# Designing a minibinder for a Treponema single-stranded DNA-binding protein

The target is a single-stranded DNA-binding protein from Treponema.

Target sequence: MSDLNALYLQGRLTKDASLNTLSNGSAVATLSLAVNKDYLDSSTNEWKKITNFFDVSYWGESAKKNLSEYTKGREVLVEAELKTSSWEKDGKKFSRVEIRATRVRALRRPGEGKHANVAAKGTRPASQGYSSPAPEAPDFDDVPPEMYDENGERIPF

Starting binder: GNHYYYSENEEYYREFVEAFDAMLKEGKFKDLKGAEEVRRMAEKALKEGTFSSSDFNLYLAMLNELQ

Computed backbone of the complex, before any changes:
Amino acid sequence: MSDLNALYLQGRLTKDASLNTLSNGSAVATLSLAVNKDYLDSSTNEWKKITNFFDVSYWGESAKKNLSEYTKGREVLVEAELKTSSWEKDGKKFSRVEIRATRVRALRRPGEGKHANVAAKGTRPASQGYSSPAPEAPDFDDVPPEMYDENGERIPF
Amino acid sequence: GNHYYYSENEEYYREFVEAFDAMLKEGKFKDLKGAEEVRRMAEKALKEGTFSSSDFNLYLAMLNELQ
């Protein structure tokens, strides 16, 4: 039975993801992720922001197939685990923590889905007083871009 | 900041390549061809002066995948 090792991050890519393929066929995408935390500073009563930057490794066929969705500024949801990466030199041990993604979902961009108000024409039966109702998140982008699992198989949304 | 990390990253890259050569001699890699490829990527970064921390983390992750 494996011990629990799970990490979730949601943030925006600081640059386009890059892909590297090793000679053994393994592929890894590198995601450079900015994660914001807003908080209210009680001493100044001003909203402040902390941004943390993470490198995330995403191995496998799904990373290859979804690479075009991992563009600068794209908001993503990362499901990952922590992994120790280590090496030695002259009897000294060095190590770093790798964030290794098990799943990366590209989320809807703000303003993406410019056809959000093209919903059923003439099907506004409820009210004549609404000349332009606030667009429901009908541009949720509930149909995200095509995504693939770790085996390269299409993920239905 | 980036100029500070630029200098430190170069040192990390050199130590990585040196450590990599030692690990090759010790037979630490199950995929020798892939390991040499990662070594060349890090060495190329040294020659070109492109010392990003993100790329170093990548090369380290790749090295550990190959062990």

Every structure here is computed, and the effect of each substitution is inferred from those predictions rather than measured.

## The binder's helices and loop

The first step is A19E, in helix 1. The starting binder has no reliable pose, so its Ala19 has no contacts to describe. Would A19E hurt the grip on the target? No, predicted binding holds about steady. The pose is still uncertain, and the starting design remains the running best.

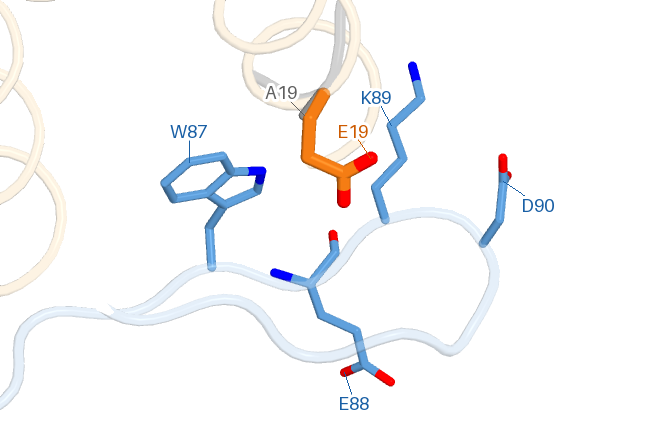
A19E near target Trp87, Glu88 and Lys89, with the old binder laid onto the new pose, the old side chain gray, the new one orange and target residues blue. Each close-up shows one of several predicted models, with close polar atoms joined by dashes; the text follows the consensus of the predictions, so the two can differ.

Next comes K28R/G34L/S53R/S54T, spanning a loop and helices 2 and 3, again with no dependable earlier contacts. Does it leave binding intact? Yes, and predicted binding improves, making this the running best. A pose emerges: binder Arg28 forms a salt bridge with target Glu88, Leu34 rests on target Leu22 and Asn24, and Arg53 grazes target Asp55. Binder Thr54 hydrogen-bonds to target Lys15 and lies against target Thr30. Any of the four could be responsible.

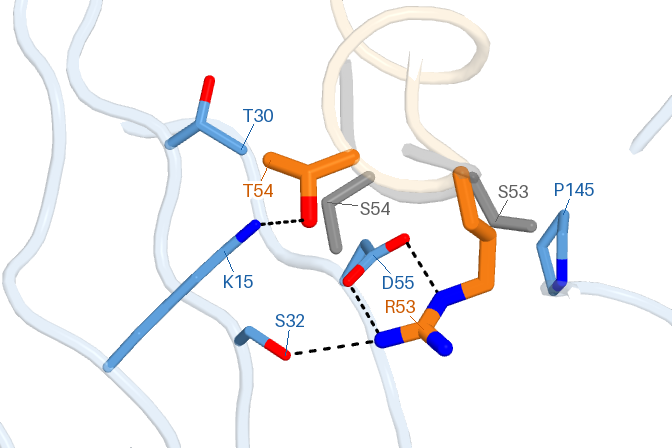
S53R and S54T near target Lys15, Thr30 and Asp55, with the old binder laid onto the new pose.

## Helix 3 and the target's strands

Binder Met62 nestles against target Asn20, Leu22 and Trp59. Does M62K bind less well than the running best? Yes, far less well in the model, and no clear pose survives. Lysine is long and flexible like methionine, but its charge probably sits badly on this largely hydrophobic patch.

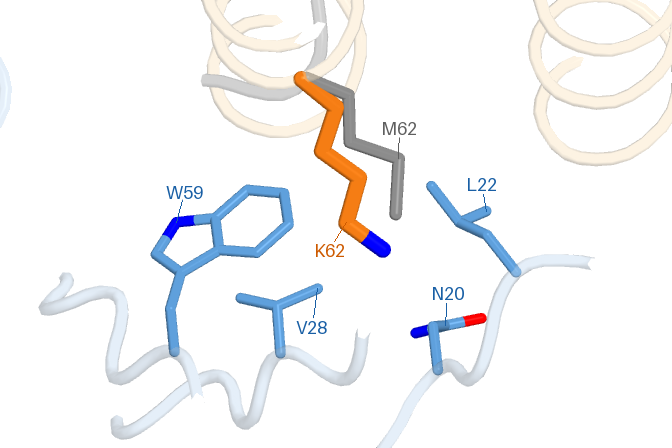
M62K laid onto the earlier pose, beside target Asn20, Leu22, Val28 and Trp59.

Binder Phe56 lies against target Trp87 and Arg96. Would F56E hurt the grip? Yes, it is predicted to weaken binding, and the pose becomes uncertain. Glutamate could in principle pair with the arginine, but the broad nonpolar ring seems to be worth more.

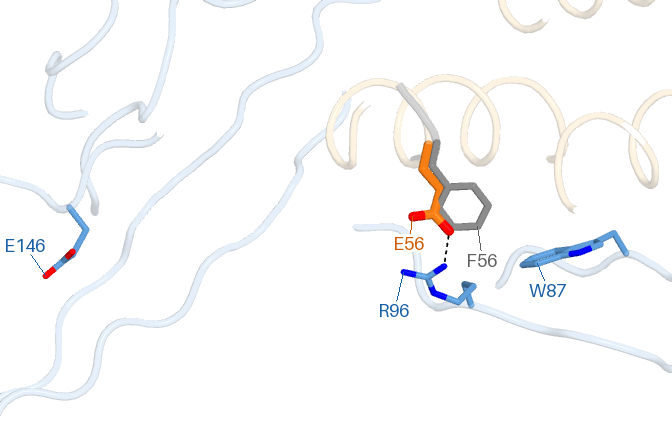
F56E with target Trp87, Arg96 and Glu146.

Binder Leu34 touches target Leu22 and Asn24, while binder Leu60 covers target Ser85, Trp87 and Arg96. Does L34F/L60W leave binding intact? No, predicted binding falls sharply, with no settled pose. Both replacements are bulky aromatics, so crowding is plausible at either site.

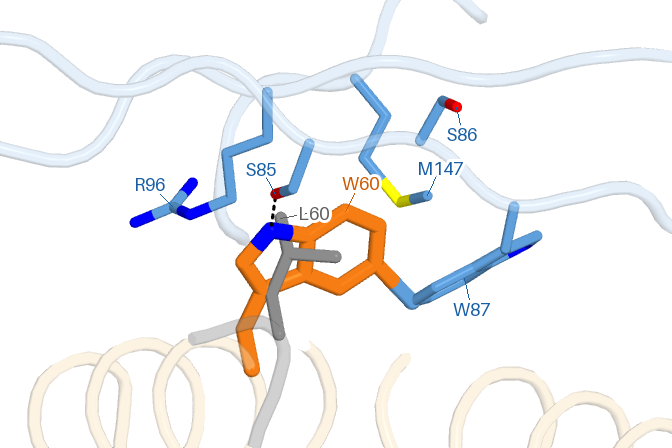
L60W with target Ser85, Trp87 and Arg96.

Y13E/F56M/L58S/E65R reaches more widely. Binder Tyr13 touches target Pro145, Phe56 meets target Trp87 and Arg96, and Leu58 meets target Asn20 and Val28. Binder Glu65 leans on target Trp59 and pairs with target Lys83 and Arg100. Does this variant bind less well? Yes, the prediction is much worse and offers no trustworthy pose. Arg65 would face positive charges, though the other substitutions may share the blame.

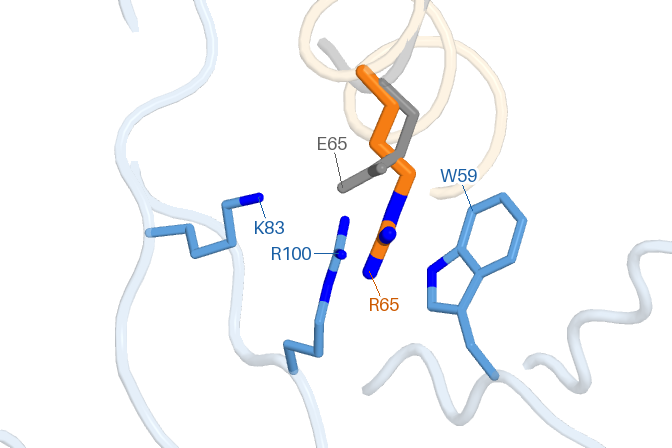
E65R laid onto the earlier pose, beside target Trp59, Lys83 and Arg100.

In N9V/E18K/F56I/N57K, binder Asn9 starts against target Pro144 and Pro145, Glu18 brushes target Lys89, and Phe56 has its usual partners. Binder Asn57 hydrogen-bonds to target Asp55 and Arg96. Would the set hurt the grip? Yes, severely, according to the model, which no longer places the binder reliably. Losing the ring or the hydrogen bonds could matter, but this step cannot separate them.

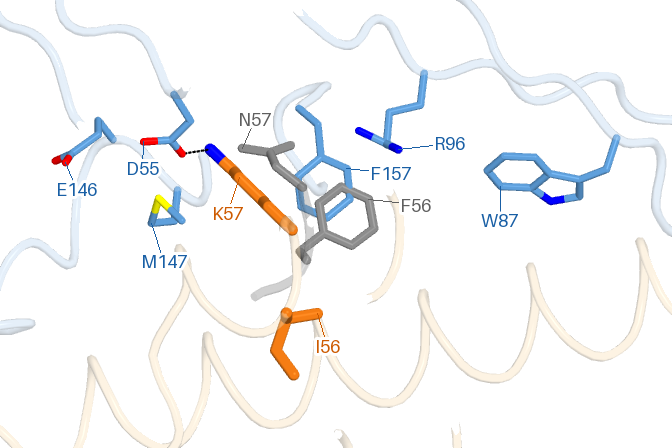
F56I and N57K with target Asp55, Trp87 and Arg96.

## Helix 3 and the positions away from the target

Binder Arg40, in helix 2, has no lasting target contact, while Leu58 sits on target Asn20 and Val28. Does R40N/L58A leave binding intact? Yes, and it improves the prediction, so both are carried forward. Binder Asn40 stays clear of the target, and Ala58 keeps only the Asn20 contact.

The pose also shifts. Binder Glu11, Glu15 and Phe16 reach the target's tail at Arg154, Pro156 and Phe157, while binder Phe16 and Phe56 leave target Trp87 and Leu34 leaves target Leu22. A smaller residue at 58 may let the helix settle differently, but Asn40 could contribute too.

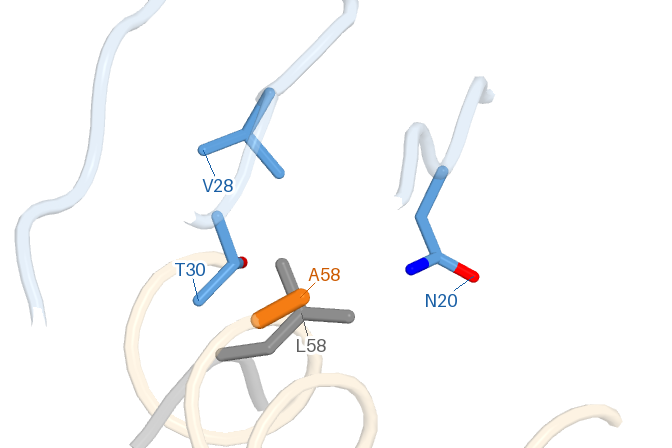
L58A with target Asn20, Val28 and Thr30.

Binder Val17, in helix 1, also lacks a steady partner on the target. Does V17M bind less well than the running best? No, it is predicted to bind better and takes its place. Met17 makes no steady contact either, yet the pose moves again. Binder Glu15 and Ala19 now meet target Trp87, Glu15 pairs with target Arg96, and helix 1 gives up contacts with target Arg154 and Phe157. The effect is presumably indirect, perhaps through the binder's internal packing.

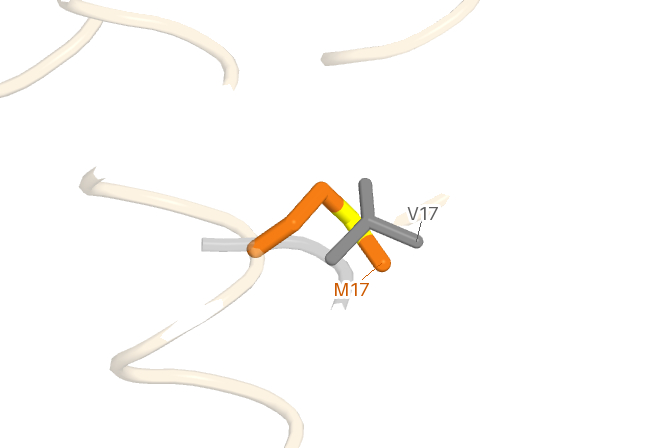
V17M, with no target residue close enough to draw.

## The target's Glu98 and the interface rim

Binder Met41 skims target Asn20, Thr21 and Leu22, and binder Ala61 sits against target Glu98. Would M41L/A61L hurt the grip? Yes, the predicted loss is large. Binder Leu41 rests on target Asn20, while Leu61 reaches target Lys83 and Arg100 and makes a backbone hydrogen bond with target Glu98. Further contacts appear elsewhere, so the contacts don't explain the drop.

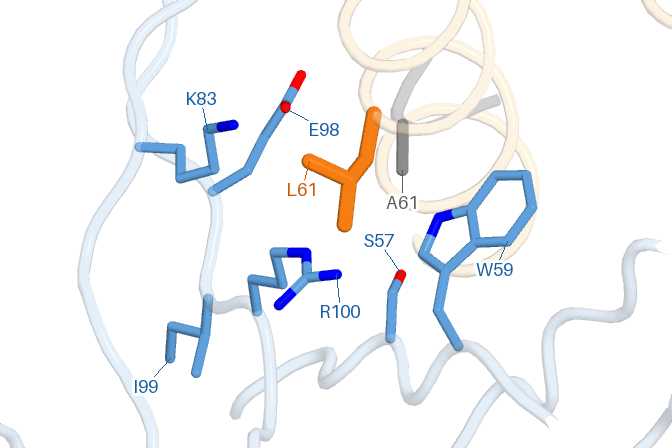
A61L with target Lys83, Glu98 and Arg100.

Binder Glu8 has no regular target contact, and binder Arg28 now hydrogen-bonds to the backbone of target Ser86. Does E8R/R28Q leave binding intact? No, it impairs modelled binding. Binder Arg8 only grazes target Asp141 and Val143, Gln28 finds no stable partner, and binder Leu66 leaves target Leu22. Glutamine may be too short to reach that backbone, though it is not tested alone.

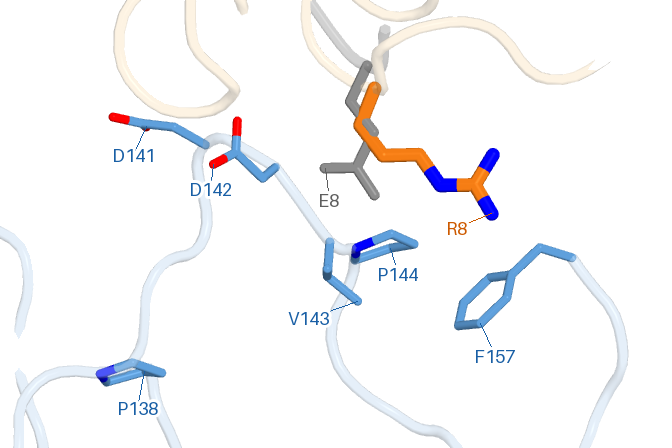
E8R with target Asp141, Asp142 and Val143.

## Around the target's Thr30 and Asp55

Binder Ala58 makes only glancing contact with target Asn20 and Thr30. Does A58T bind less well? No, it is expected to bind better and becomes the running best. Binder Thr58 hydrogen-bonds to target Thr30, while binder Thr54 stops packing there. Threonine probably suits the site by supplying a hydroxyl with little added bulk.

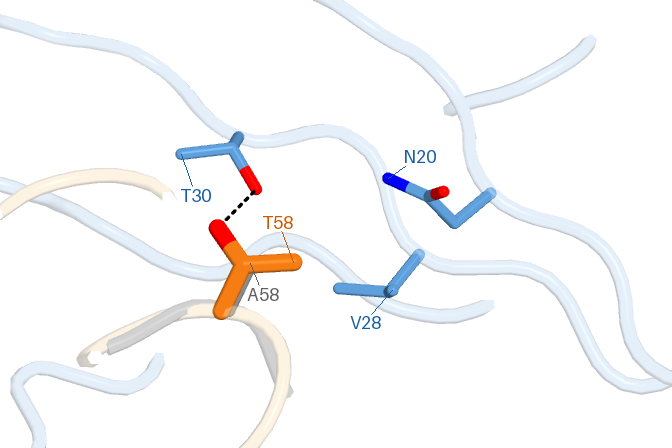
A58T with target Asn20, Val28 and Thr30.

Binder Arg28 holds the backbone of target Ser86, and binder Arg53 forms salt bridges with target Asp55 and Glu150. Would R28Y/R53F hurt the grip? Yes, predicted binding drops steeply and the pose loses definition. Phenylalanine cannot replace those charge pairs, a likely cost, although Tyr28 may be harmful too.

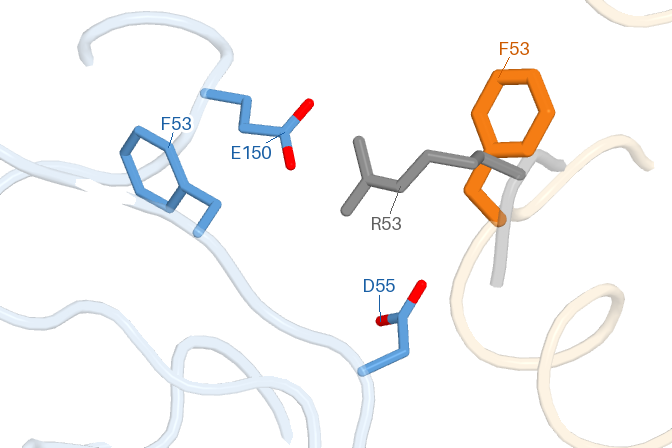
R53F laid onto the earlier pose, beside target Phe53, Asp55 and Glu150.

E15M/E37R/A61S/M62A involves every helix. Binder Glu15 meets target Trp87 and Arg96, and Glu37 hydrogen-bonds to target Ser23. Binder Ala61 touches target Glu98, and Met62 covers target Asn20, Leu22, Val28 and Trp59. Does the set leave binding intact? No, it is computed to be far worse, with no credible pose. It strips away a salt bridge, hydrogen-bond acceptors and nonpolar bulk together, so no single cause stands out.

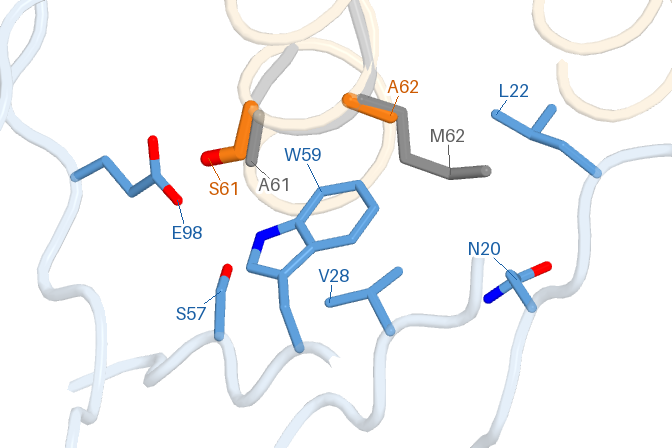
A61S and M62A laid onto the earlier pose, beside target Leu22, Val28, Trp59 and Glu98.

Binder Thr58 has its hydrogen bond to target Thr30. Does T58W bind less well than the running best? Yes, much less well by prediction. Binder Trp58 also bonds to Thr30 and spreads over target Ser18, Leu19, Asn20 and Val28. However, binder Arg53 loses target Glu150, and Asn57 stops packing against target Asp55. The large ring may push helix 3 out of its preferred seat.

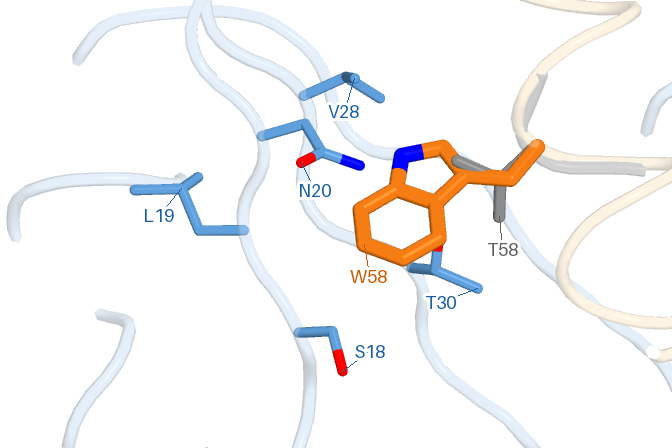
T58W with target Ser18, Leu19, Asn20, Val28 and Thr30.

Binder Asn57 lies against target Asp55 and hydrogen-bonds to it. Would N57E hurt the grip? Yes, binding is expected to weaken. Glu57 brings a negative charge close to that aspartate, and binder Arg53 again loses target Glu150. Repulsion where there was a hydrogen bond is the likely reason.

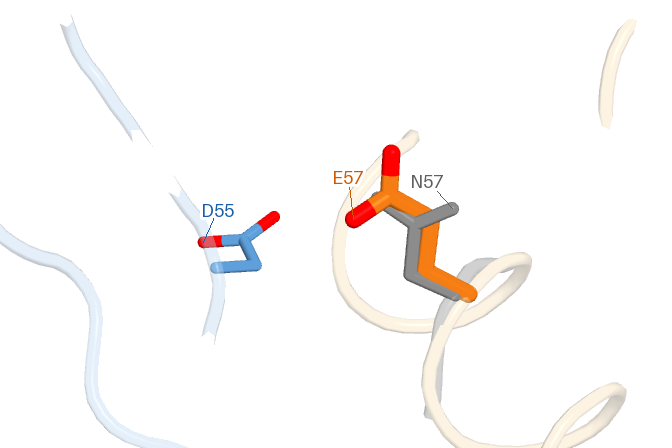
N57E with target Asp55.

Does T58N, which replaces the binder threonine bonded to target Thr30, leave binding intact? No, the model favors it less. Binder Asn58 both hydrogen-bonds to Thr30 and packs against it, so the contacts offer no clear explanation. Since tryptophan also makes this bond, size and shape probably matter as well.

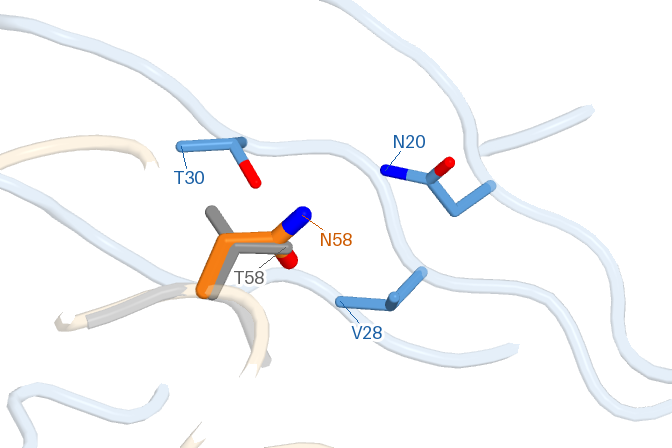
T58N with target Asn20, Val28 and Thr30.

## The target's Lys89 and Trp59

Binder Glu18 rests against target Lys89 and forms a salt bridge with it. Does E18K bind less well? Yes, predicted binding declines. Lys18 still touches Lys89, but the salt bridge is gone, and binder Glu15 loses target Trp87 and Arg96. Binder Arg53 trades target Glu150 for Glu146, and other new contacts along helix 3 fail to compensate. Losing the charge pair probably loosens helix 1.

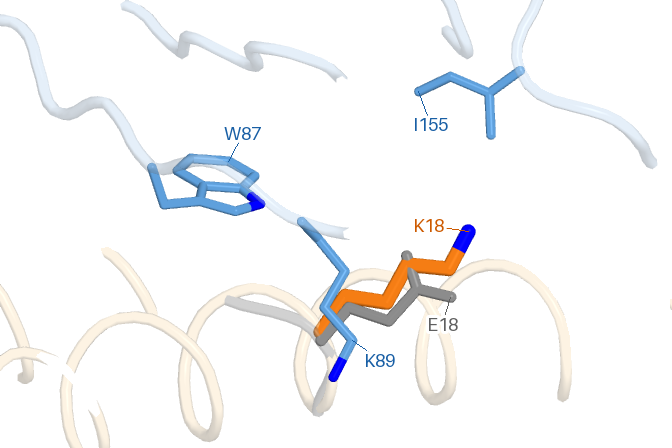
E18K near target Trp87 and Lys89, with the old binder laid onto the new pose.

Now consider E18I/A22M/V38I/E65M. Binder Glu18 pairs with target Lys89, Ala22 touches target Trp87, Val38 brushes target Leu22, and Glu65 meets target Trp59 and Arg100. Would these substitutions hurt the grip? Yes, modelled binding weakens. All the new side chains find target surface: Ile18 on Lys89, Met22 on Glu88 and Lys89, Ile38 on Leu22, and Met65 on Trp59. The glutamates' salt bridges disappear, though, and nonpolar packing may be a poor exchange for them.

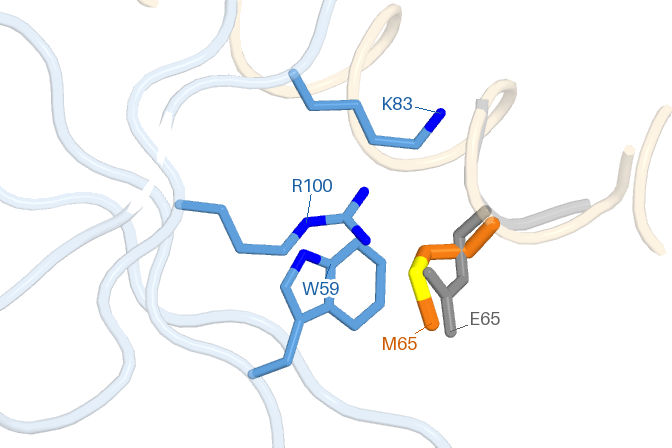
E65M with target Trp59, Lys83 and Arg100.

## What this target wants

The best design is the one reached with A58T. Relative to the start it carries V17M/K28R/G34L/R40N/S53R/S54T/L58T, with far better predicted binding and a confidently modelled interface.

Final binder: GNHYYYSENEEYYREFMEAFDAMLKEGRFKDLKLAEEVRNMAEKALKEGTFSRTDFNTYLAMLNELQ

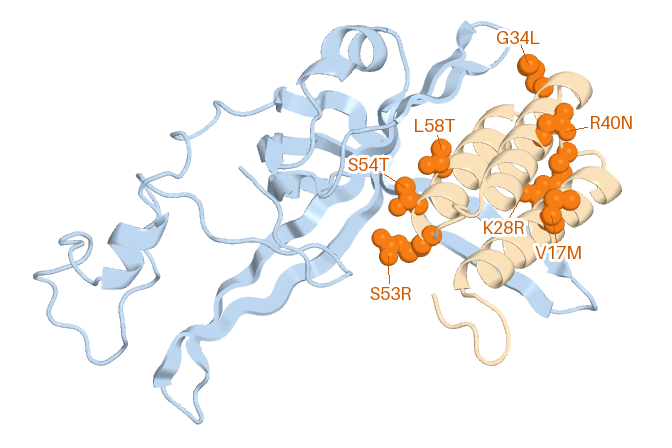
The final complex, with the target pale blue, the binder pale orange and side chains that differ from the start as orange spheres.

The predictions favor an interface carried mainly by binder helix 3. Its nonpolar side chains suit the target's strands: Met62 on target Leu22, Val28 and Trp59, Leu60 on target Trp87, and Phe56 against target Arg96. Compact threonine is preferred at binder position 58, facing target Thr30. Target Asp55 is met by binder Arg53 and by the neutral hydrogen bonders Thr54 and Asn57.

Around this core, the favored design places binder Glu15, Glu18 and Glu65 opposite target Arg96, Lys89 and Arg100. Binder Arg28 reaches the backbone of target Ser86, and Glu37 bonds to target Ser23. Apart from Glu18, these are varied only in combination, so their individual worth is less certain. Binder Met17 seems to help without steadily touching the target.

The predictions argue against lysine at binder positions 18 and 62, glutamate at 56 and 57, and tryptophan or asparagine at 58. More tentatively, they discourage extra bulk at 34, 60 and 61, and trading salt bridges for more nonpolar contact.